The target was the HMA domain of copper-transporting ATPase 2 from Rhizobium meliloti.

Target sequence: VSTNFGIEGMTCASCVRRVEKAITAVPGVASANVNLATERATVQFDGEPDTLAVLHAIEKAGYAPR

Starting antibody Fv, with heavy (HC) and light (LC) chains each numbered sequentially: VH: QVQLVQSGAEVKKPGSSVKVSCKASGYTSRMGEIEWVRQAPGQGLEWMGIIYPQEGATDYNQRFKGRVTITADESTSTAYMELSSLRSEDTAVYYCARYRHRRGRAHRLWGQGTLVTVSS VL: DIVMTQTPLSLSVTPGQPASISCRSSQSLEQEGGFGDLHWYLQKPGQSPQLLIYEYSIRASGVPDRFSGSGSGTDFTLKISRVEAEDVGVYYCMQHYRLPRTFGQGTKLEIK

Predicted starting complex, target first:
């Protein structure tokens, strides 16, 4: 199952890596692809999407979900 | 310059509710997340919850189960924390805050705090 | 909830002398690919808390290099190499690893 998230405040490749790292650490996330140019993350879940957990991961990384 | 500015001190009776506001000023972009933390007199810090305004999502510390409601108004860049069924132990300074990385560095922005006194 | 335990709860230090504050978590804050989910705050008298050290050991902007943080897993330390009068206040560790976010009890630092 795939879900898309907007992310404000990513300005460089290291920002992208930080967000990807945070999202992939969430239980139930199979993969995350973060695109700097579109300011979005595409997140694949193994089962039911846990969107709130991903929002917390983005905040913990220091960025604003939108 | 970015600031979080909170509403003024309040005196409340037991059993009533309080709603504290937190305005994010100085931003040129959309309102981001706001957390709420309280501190009873002479005590430590206690995390209450968070709102993600654009997603419309919230999460709460279960110690406040059912008594805390956090909301936001994007048009005014203001978040609100409402605590109901007030008790004397809810007397505290209530802070709003947010955590951000900008240019690879972390920033923790805090409001000035709002004293809520609950007394008979 | 992750319990954060600080020791000591109170310190009285002669200016120019070092100080050390310990923070222990009830469970490991380490995670594969994590950032270091332990931060330190200073709350000066009458003020809101301010970020001092983030992600175990990184100084926040404007924080003097006499402050340092170290540790991993469950054991973390904040050190001040030479205490100054402006360092008076209450120091808190905070875990940013799990919800709810939790703080240590605070360590009050005073000048002798």
């Amino acid at each position: 199952v795939s879900t898309n998230f907007g992310i404000e405040g990513m300005t460089c490749a290291s920002c992208v890596r930080r967000v990807e790292k945070a999202i992939t650490a969430v239980p139930g996330v199979a993969s995350a692809n973060v695109n700097l140019a579109t300011e979005r993350a595409t997140v694949q879940f193994d089962g039911e999407p846990d969107t709130l957990a991903v929002l917390h991961a983005i905040e913990k990384a220091g960025y604003a979900p939108r | 310059q970015v600031q979080l500015v909170q509403s003024g001190a309040e005196v409340k009776k037991p059993g009533s509710s309080v709603k504290v506001s937190c305005k994010a000023s100085g931003y040129t972009s959309r309102m981001g997340e706001i957390e709420w933390v309280r501190q009873a007199p002479g005590q430590g810090l206690e995390w209450m919850g968070i709102i993600y305004p654009q997603e419309g999502a919230t999460d709460y510390n279960q110690r406040f189960k059912g008594r805390v409601t956090i909301t936001a108004d994007e048009s005014t860049s203001t978040a609100y924390m409402e605590l109901s069924s007030l008790r004397s132990e809810d007397t505290a300074v209530y802070y709003c805050a947010r955590y951000r990385h900008r240019r690879g560095r972390a920033h923790r922005l805090w409001g000035q705090g709002t004293l809520v006194t609950v007394s008979s | 909830d992750i319990v954060m335990t600080q020791t000591p709860l109170s310190l009285s230090v002669t200016p120019g002398q070092p100080a050390s504050i310990s923070c222990r978590s009830s469970q490991s804050l380490e995670q594969e690919g994590g950032f270091g989910d332990l931060h330190w705050y200073l709350q000066k008298p009458g003020q809101s808390p301010q970020l001092l050290i983030y992600e175990y050991s990184i100084r926040a902007s404007g924080v003097p290099d006499r402050f340092s943080g170290s540790g991993s897993g469950t054991d973390f330390t904040l050190k001040i190499s030479r205490v100054e009068a402006e360092d008076v206040g209450v120091y808190y560790c905070m875990q940013h690893y799990r919800l709810p976010r939790t703080f240590g009890q605070g360590t009050k630092l005073e000048i002798k």

All structures were computed, so every effect on binding is a prediction rather than a measurement.

## Round 1

Looked at HC E55Q/H101Y with LC H96D. HC E55 had touched target L55, HC H101 target R18 and G62, and LC H96 target E59 and K60. Predicted call: slightly enhanced binding, making this the current lead.

HC Q55 added hydrogen bonds to the target backbone at P65 and R66. HC Y101 kept the backbone bond to target G62 but lost a hydrogen bond to R18, while LC D96 traded its bond to target E59 for one to H56. No single mutation could be credited.

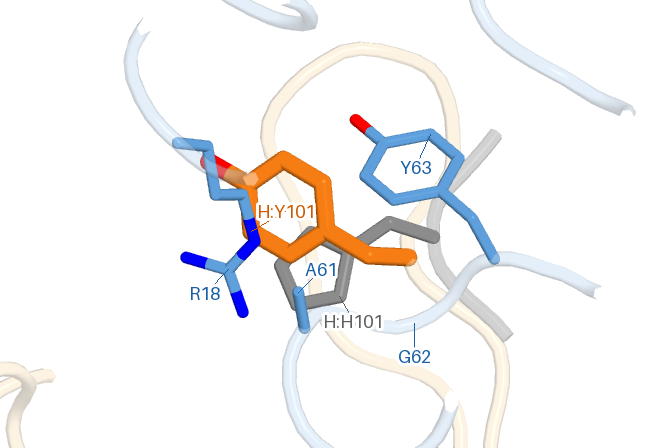
HC H101Y, with the old side chain in gray, the new one in orange, and target R18, A61, G62 and Y63 in blue. Each close-up shows one of several predicted models, with close polar atoms joined by dashes; the discussion ignores those that don't recur across predictions.

## Round 2

LC F35L replaced a ring lying against target R18, K21, A22, K60 and A61. The variant's predicted affinity stayed about level with the current lead, which was kept. Leucine held all those contacts except K60, suggesting that this helical patch did not require an aromatic ring.

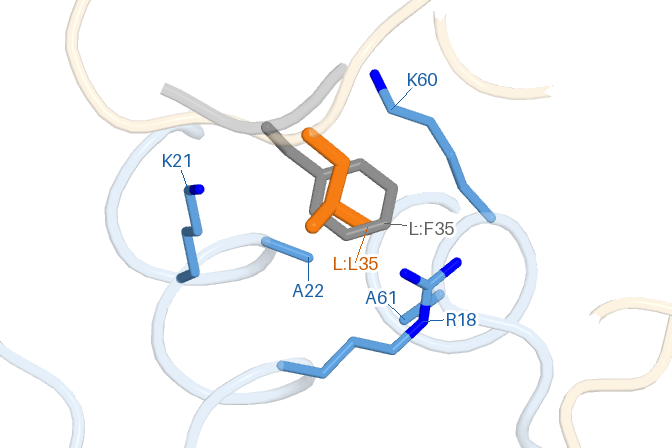
LC F35L beside target R18, K21, A22, K60 and A61.

## Round 3

LC G33D altered a CDR-L1 glycine that only grazed target K21. As a variant of the current lead, it was modeled as a weaker binder and dropped. Aspartate hydrogen-bonded to target K21, T24 and A25, yet LC L1 neighbor F35 lost its contact with K21. The new bonds may not have repaid the cost of desolvating a charge or losing glycine's flexibility.

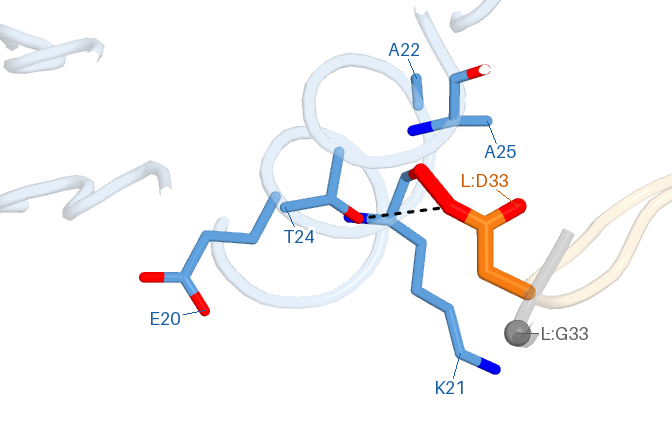
LC G33D beside target E20, K21, A22, T24 and A25.

## Round 4

Looked at HC Y52D/R100H/Y101D. HC Y52 had covered target L52, L55, H56 and E59, HC R100 had brushed target G62, and HC Y101 had rested on target R18 and G62. Predicted call: greatly reduced binding, so the lead stood. The complex could not be modeled reliably, though exchanging two interface rings for small acids plausibly removed important packing.

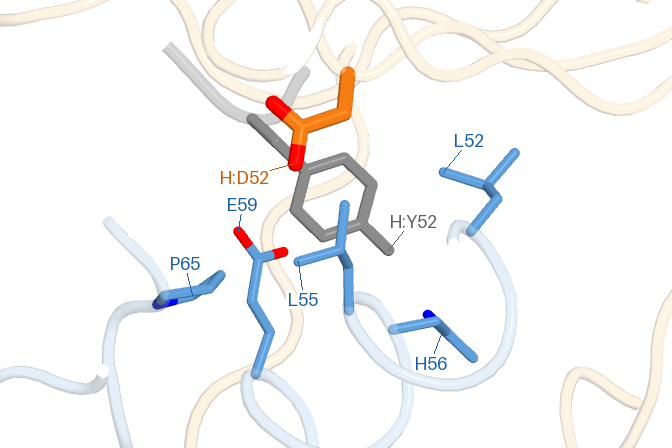
HC Y52D with target L52, L55, H56, E59 and P65.

## Round 5

HC E33I changed a CDR-H1 acid touching target E59, A64 and P65. The variant's computed affinity sank below the current lead, and it was set aside. Isoleucine kept the same partners, but HC Q55 lost its bond to the target R66 backbone and HC Y99 left target K60. The branched bulk may have displaced neighboring loops.

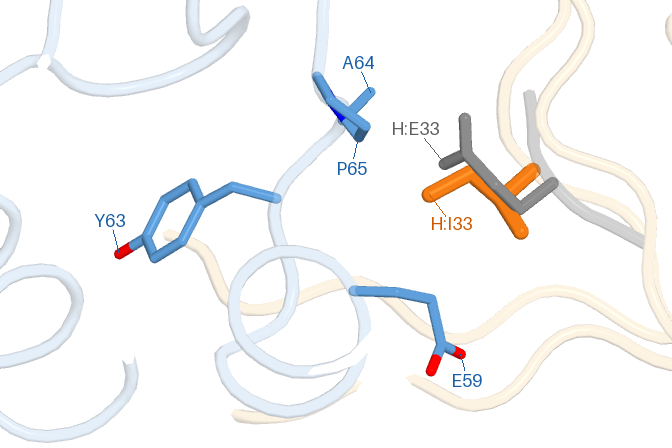
HC E33I beside target E59, Y63, A64 and P65.

## Round 6

HC E33L/Q54A came with LC R98H. HC E33 had contacted target E59, A64 and P65, HC Q54 target R66, and LC R98 target P27. The combination was a weaker predicted binder than the current lead and was not kept.

Both HC positions retained their partners, LC H98 made no lasting contact, and HC Q55 lost its bond to the target P65 backbone. Leucine may have crowded its site, but its effect was not isolated.

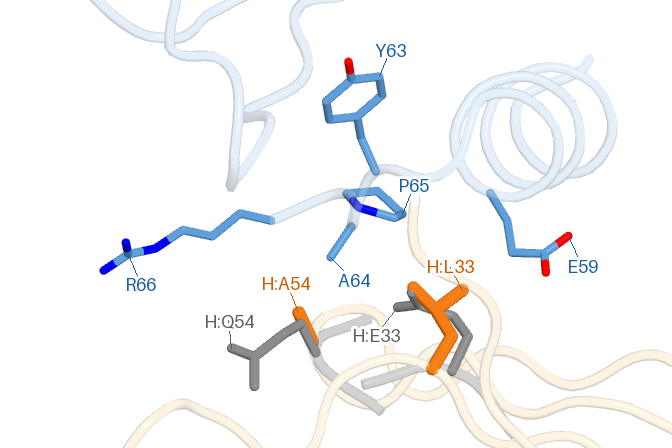
HC E33L/Q54A beside target E59, Y63, A64, P65 and R66.

## Round 7

Looked at HC E33V, again replacing the glutamate against target E59, A64 and P65. Predicted call: enhanced binding, and it became the current lead. Valine preserved those contacts, and HC Y52 reached target P65. Removing an acid near target E59 could not be the whole explanation, since isoleucine had done that too. Valine's smaller size probably mattered.

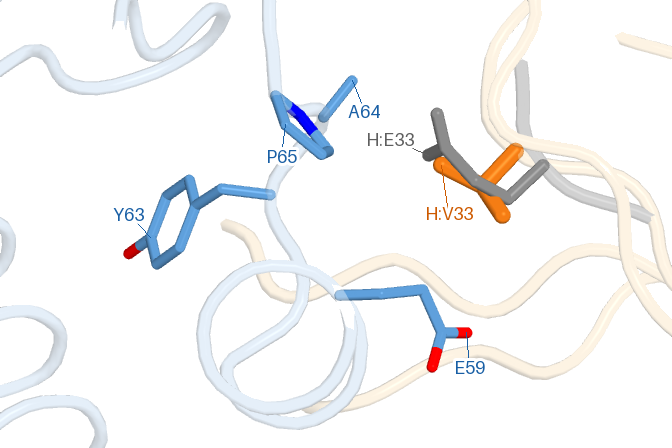
HC E33V beside target E59, Y63, A64 and P65.

## Round 8

HC Y101D replaced the CDR-H3 ring lying on target R18, G62 and Y63. The variant's predicted affinity fell far below the current lead, which stayed. Aspartate kept the backbone bond to target G62 and hydrogen-bonded to Y63, but lost R18 despite its complementary charge. The ring's broad contact with that arginine was likely worth more.

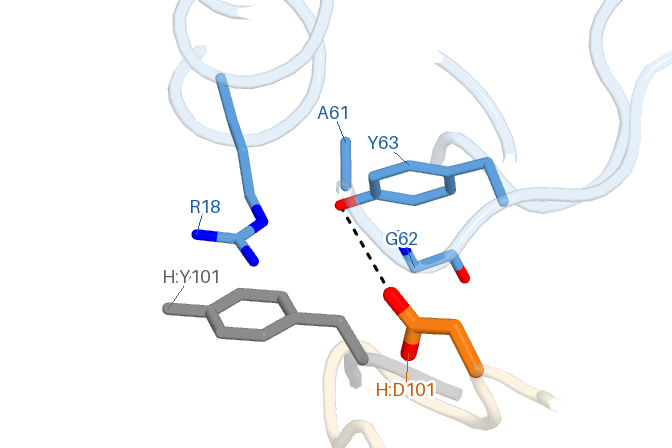
HC Y101D beside target R18, A61, G62 and Y63.

## Round 9

HC R100S/Y101D came with LC G33Q. HC Y101 had covered target R18, G62 and Y63, while HC R100 and LC G33 had skimmed target G62 and K21, respectively. Relative to the current lead, this was modeled as a weaker binder and discarded.

HC S100 remained marginal, and LC Q33 settled against target K21 and A22. HC D101 lost the tyrosine's contacts and sat near target E8, where repulsion may have added to the cost.

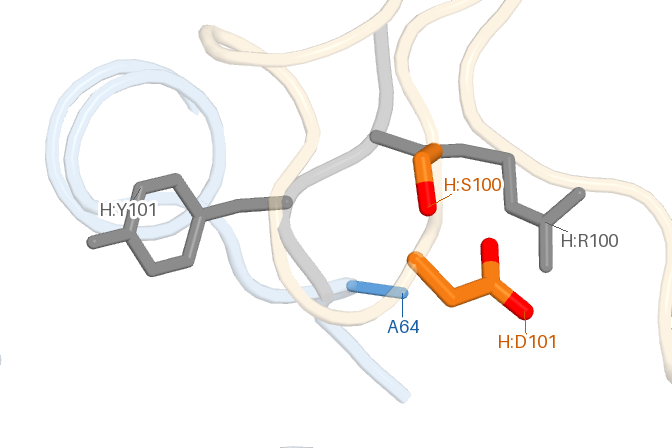
HC R100S/Y101D with target A64, the old binder overlaid on the new pose.

## Round 10

Looked at HC Y52V, in CDR-H2, where tyrosine had spanned target L52, L55, H56, E59 and P65. Predicted call: sharply reduced binding, leaving the lead unchanged. Valine reached only target P65 and was apparently too short to bridge from that strand to the helix.

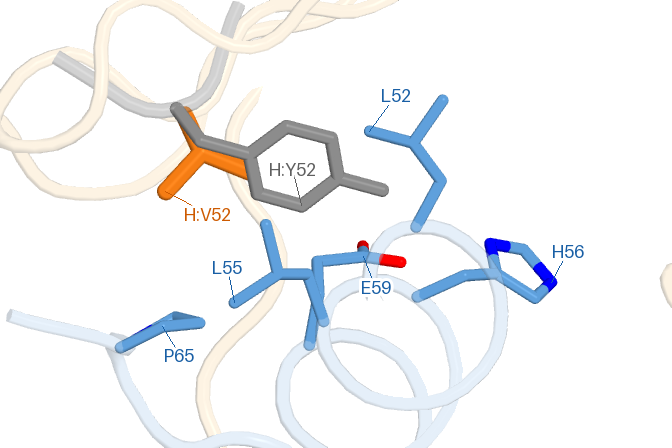
HC Y52V beside target L52, L55, H56, E59 and P65.

## Round 11

LC R98T/R101K changed two CDR-L3 arginines. LC R98 had lacked a stable contact, and LC R101 had formed a salt bridge with target E59. The variant's expected affinity rose above the current lead, which it replaced.

LC K101 kept the bridge, and LC T98 only brushed target H56. These nearly unchanged contacts did not explain the gain or show which mutation supplied it.

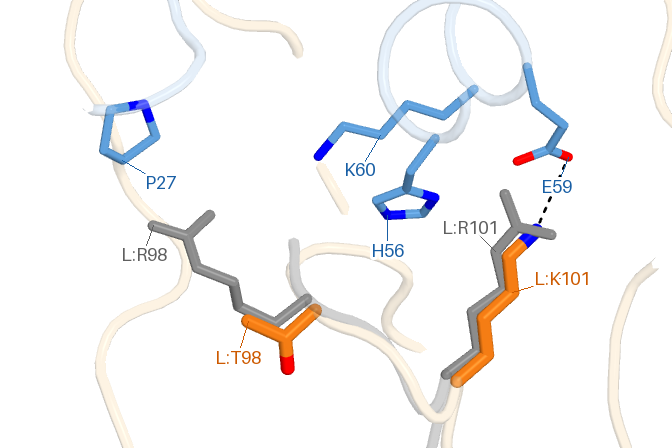
LC R98T/R101K with target P27, H56, E59 and K60.

## Round 12

LC D37Q neutralized a CDR-L1 acid salt-bridged to target K60. As a variant of the current lead, it was a slightly weaker predicted binder and was not adopted. Glutamine found no consistent partner, suggesting a modest contribution from the charge pair.

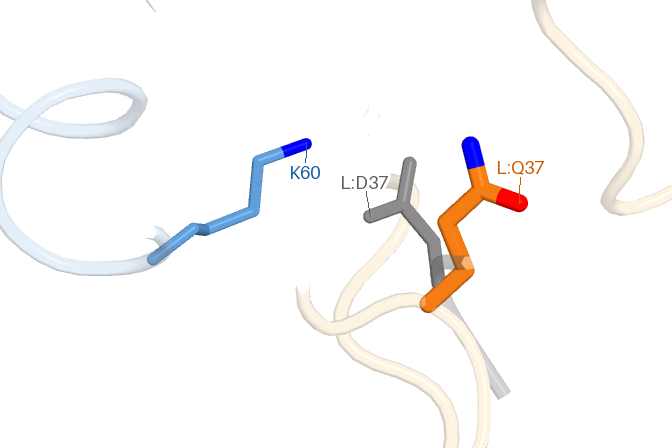
LC D37Q with target K60.

## Round 13

Looked at LC F35L again, with the phenylalanine now touching target R18, A22 and A61. Predicted call: enhanced binding, giving a new current lead. Leucine kept those partners and added target K21. In round 2 the same mutation had only shed a contact at this position, so its value seemed to depend on the mutations adopted since.

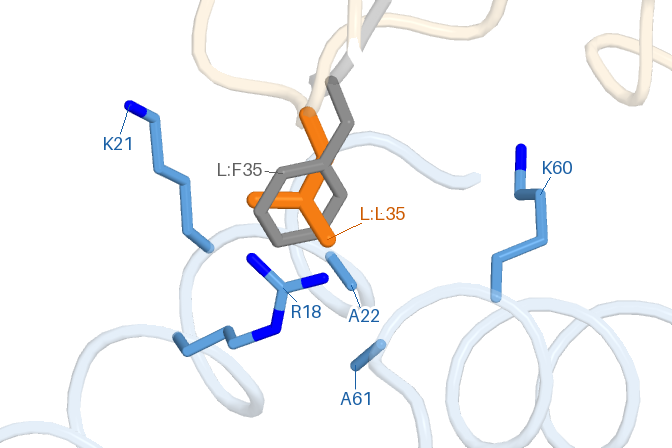
LC F35L beside target R18, K21, A22, K60 and A61.

## Round 14

HC Q54V changed a CDR-H2 residue resting on target R66. The variant's modeled affinity stayed roughly level with the current lead, which was retained. Valine also lay against target R66, so the amide seemed dispensable, although HC Q55 lost its bond to the target P65 backbone.

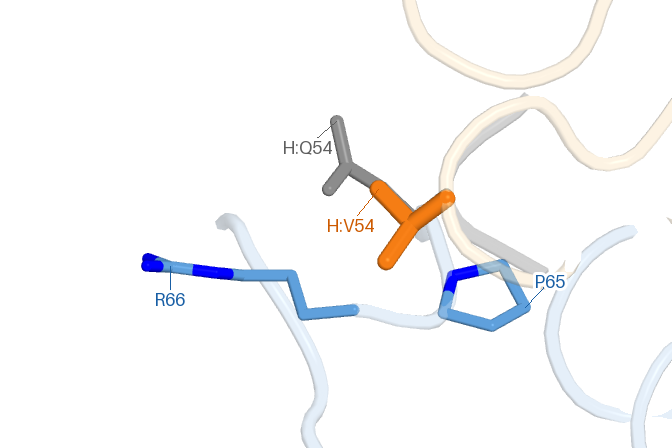
HC Q54V beside target P65 and R66.

## Round 15

HC Y52H/Y101D came with LC G33D. HC Y52 had contacted target L52, L55, H56 and P65, HC Y101 target R18, G62 and Y63, and LC G33, faintly, target K21 and A25. This was a far weaker predicted binder than the current lead and was dropped. No dependable binding geometry emerged, but HC Y101D and LC G33D had each been unfavorable alone.

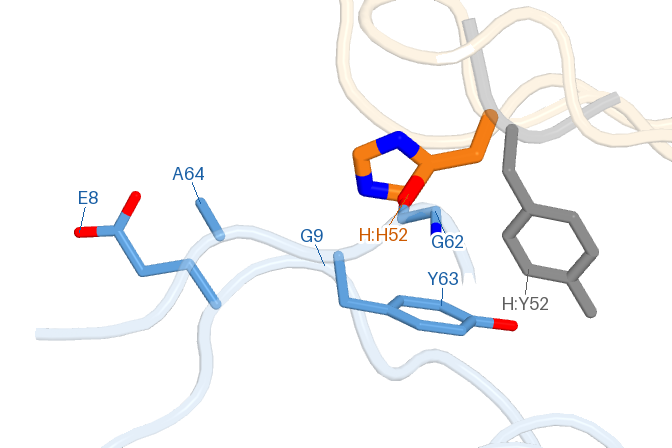
HC Y52H with target E8, G9, G62, Y63 and A64, the old binder overlaid on the new pose.

## Round 16

Looked at HC R30T, in CDR-H1, where arginine had formed a salt bridge with target E8. Predicted call: essentially no change in binding, so the lead stood. Threonine touched and hydrogen-bonded to target E8, perhaps compensating for the bridge.

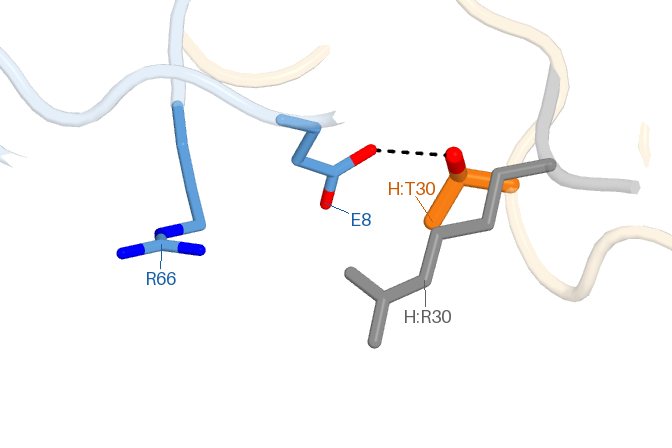
HC R30T with target E8 and R66.

## Final design

The best design carried HC E33V/E55Q/H101Y and LC F35L/H96D/R98T/R101K, and was predicted to bind far better than the start.

Final sequence: VH: QVQLVQSGAEVKKPGSSVKVSCKASGYTSRMGVIEWVRQAPGQGLEWMGIIYPQQGATDYNQRFKGRVTITADESTSTAYMELSSLRSEDTAVYYCARYRYRRGRAHRLWGQGTLVTVSS VL: DIVMTQTPLSLSVTPGQPASISCRSSQSLEQEGGLGDLHWYLQKPGQSPQLLIYEYSIRASGVPDRFSGSGSGTDFTLKISRVEAEDVGVYYCMQDYTLPKTFGQGTKLEIK

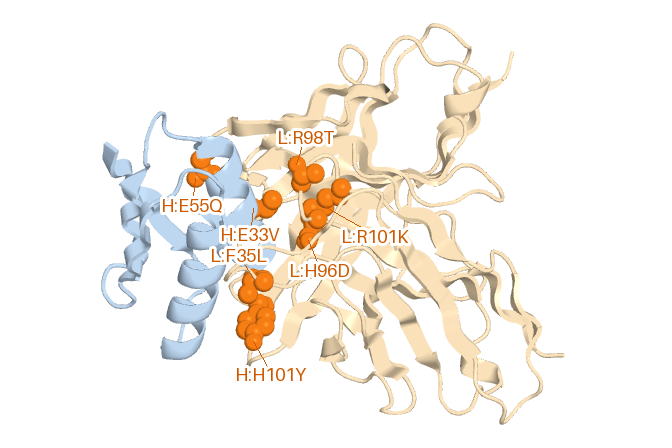
The final complex, with the target in pale blue, the binder in pale orange, and side chains differing from the start as orange spheres.

The predictions favored two aromatic anchors: HC Y52 across target L52, L55, H56 and P65, and HC Y101 against target R18 and the G62–Y63 loop. Compact hydrophobic residues suited other sites, with valine at HC 33 and, in the later background, leucine at LC 35.

Around these, the favored design paired LC D37, E55 and K101 with target K60, R18 and E59, respectively, while HC Q55 hydrogen-bonded to the target strand's backbone. HC 30 tolerated threonine and HC 54 valine. The predictions argued against small replacements for either tyrosine, larger aliphatic residues at HC 33, aspartate in place of LC G33 and, more mildly, neutralizing LC D37.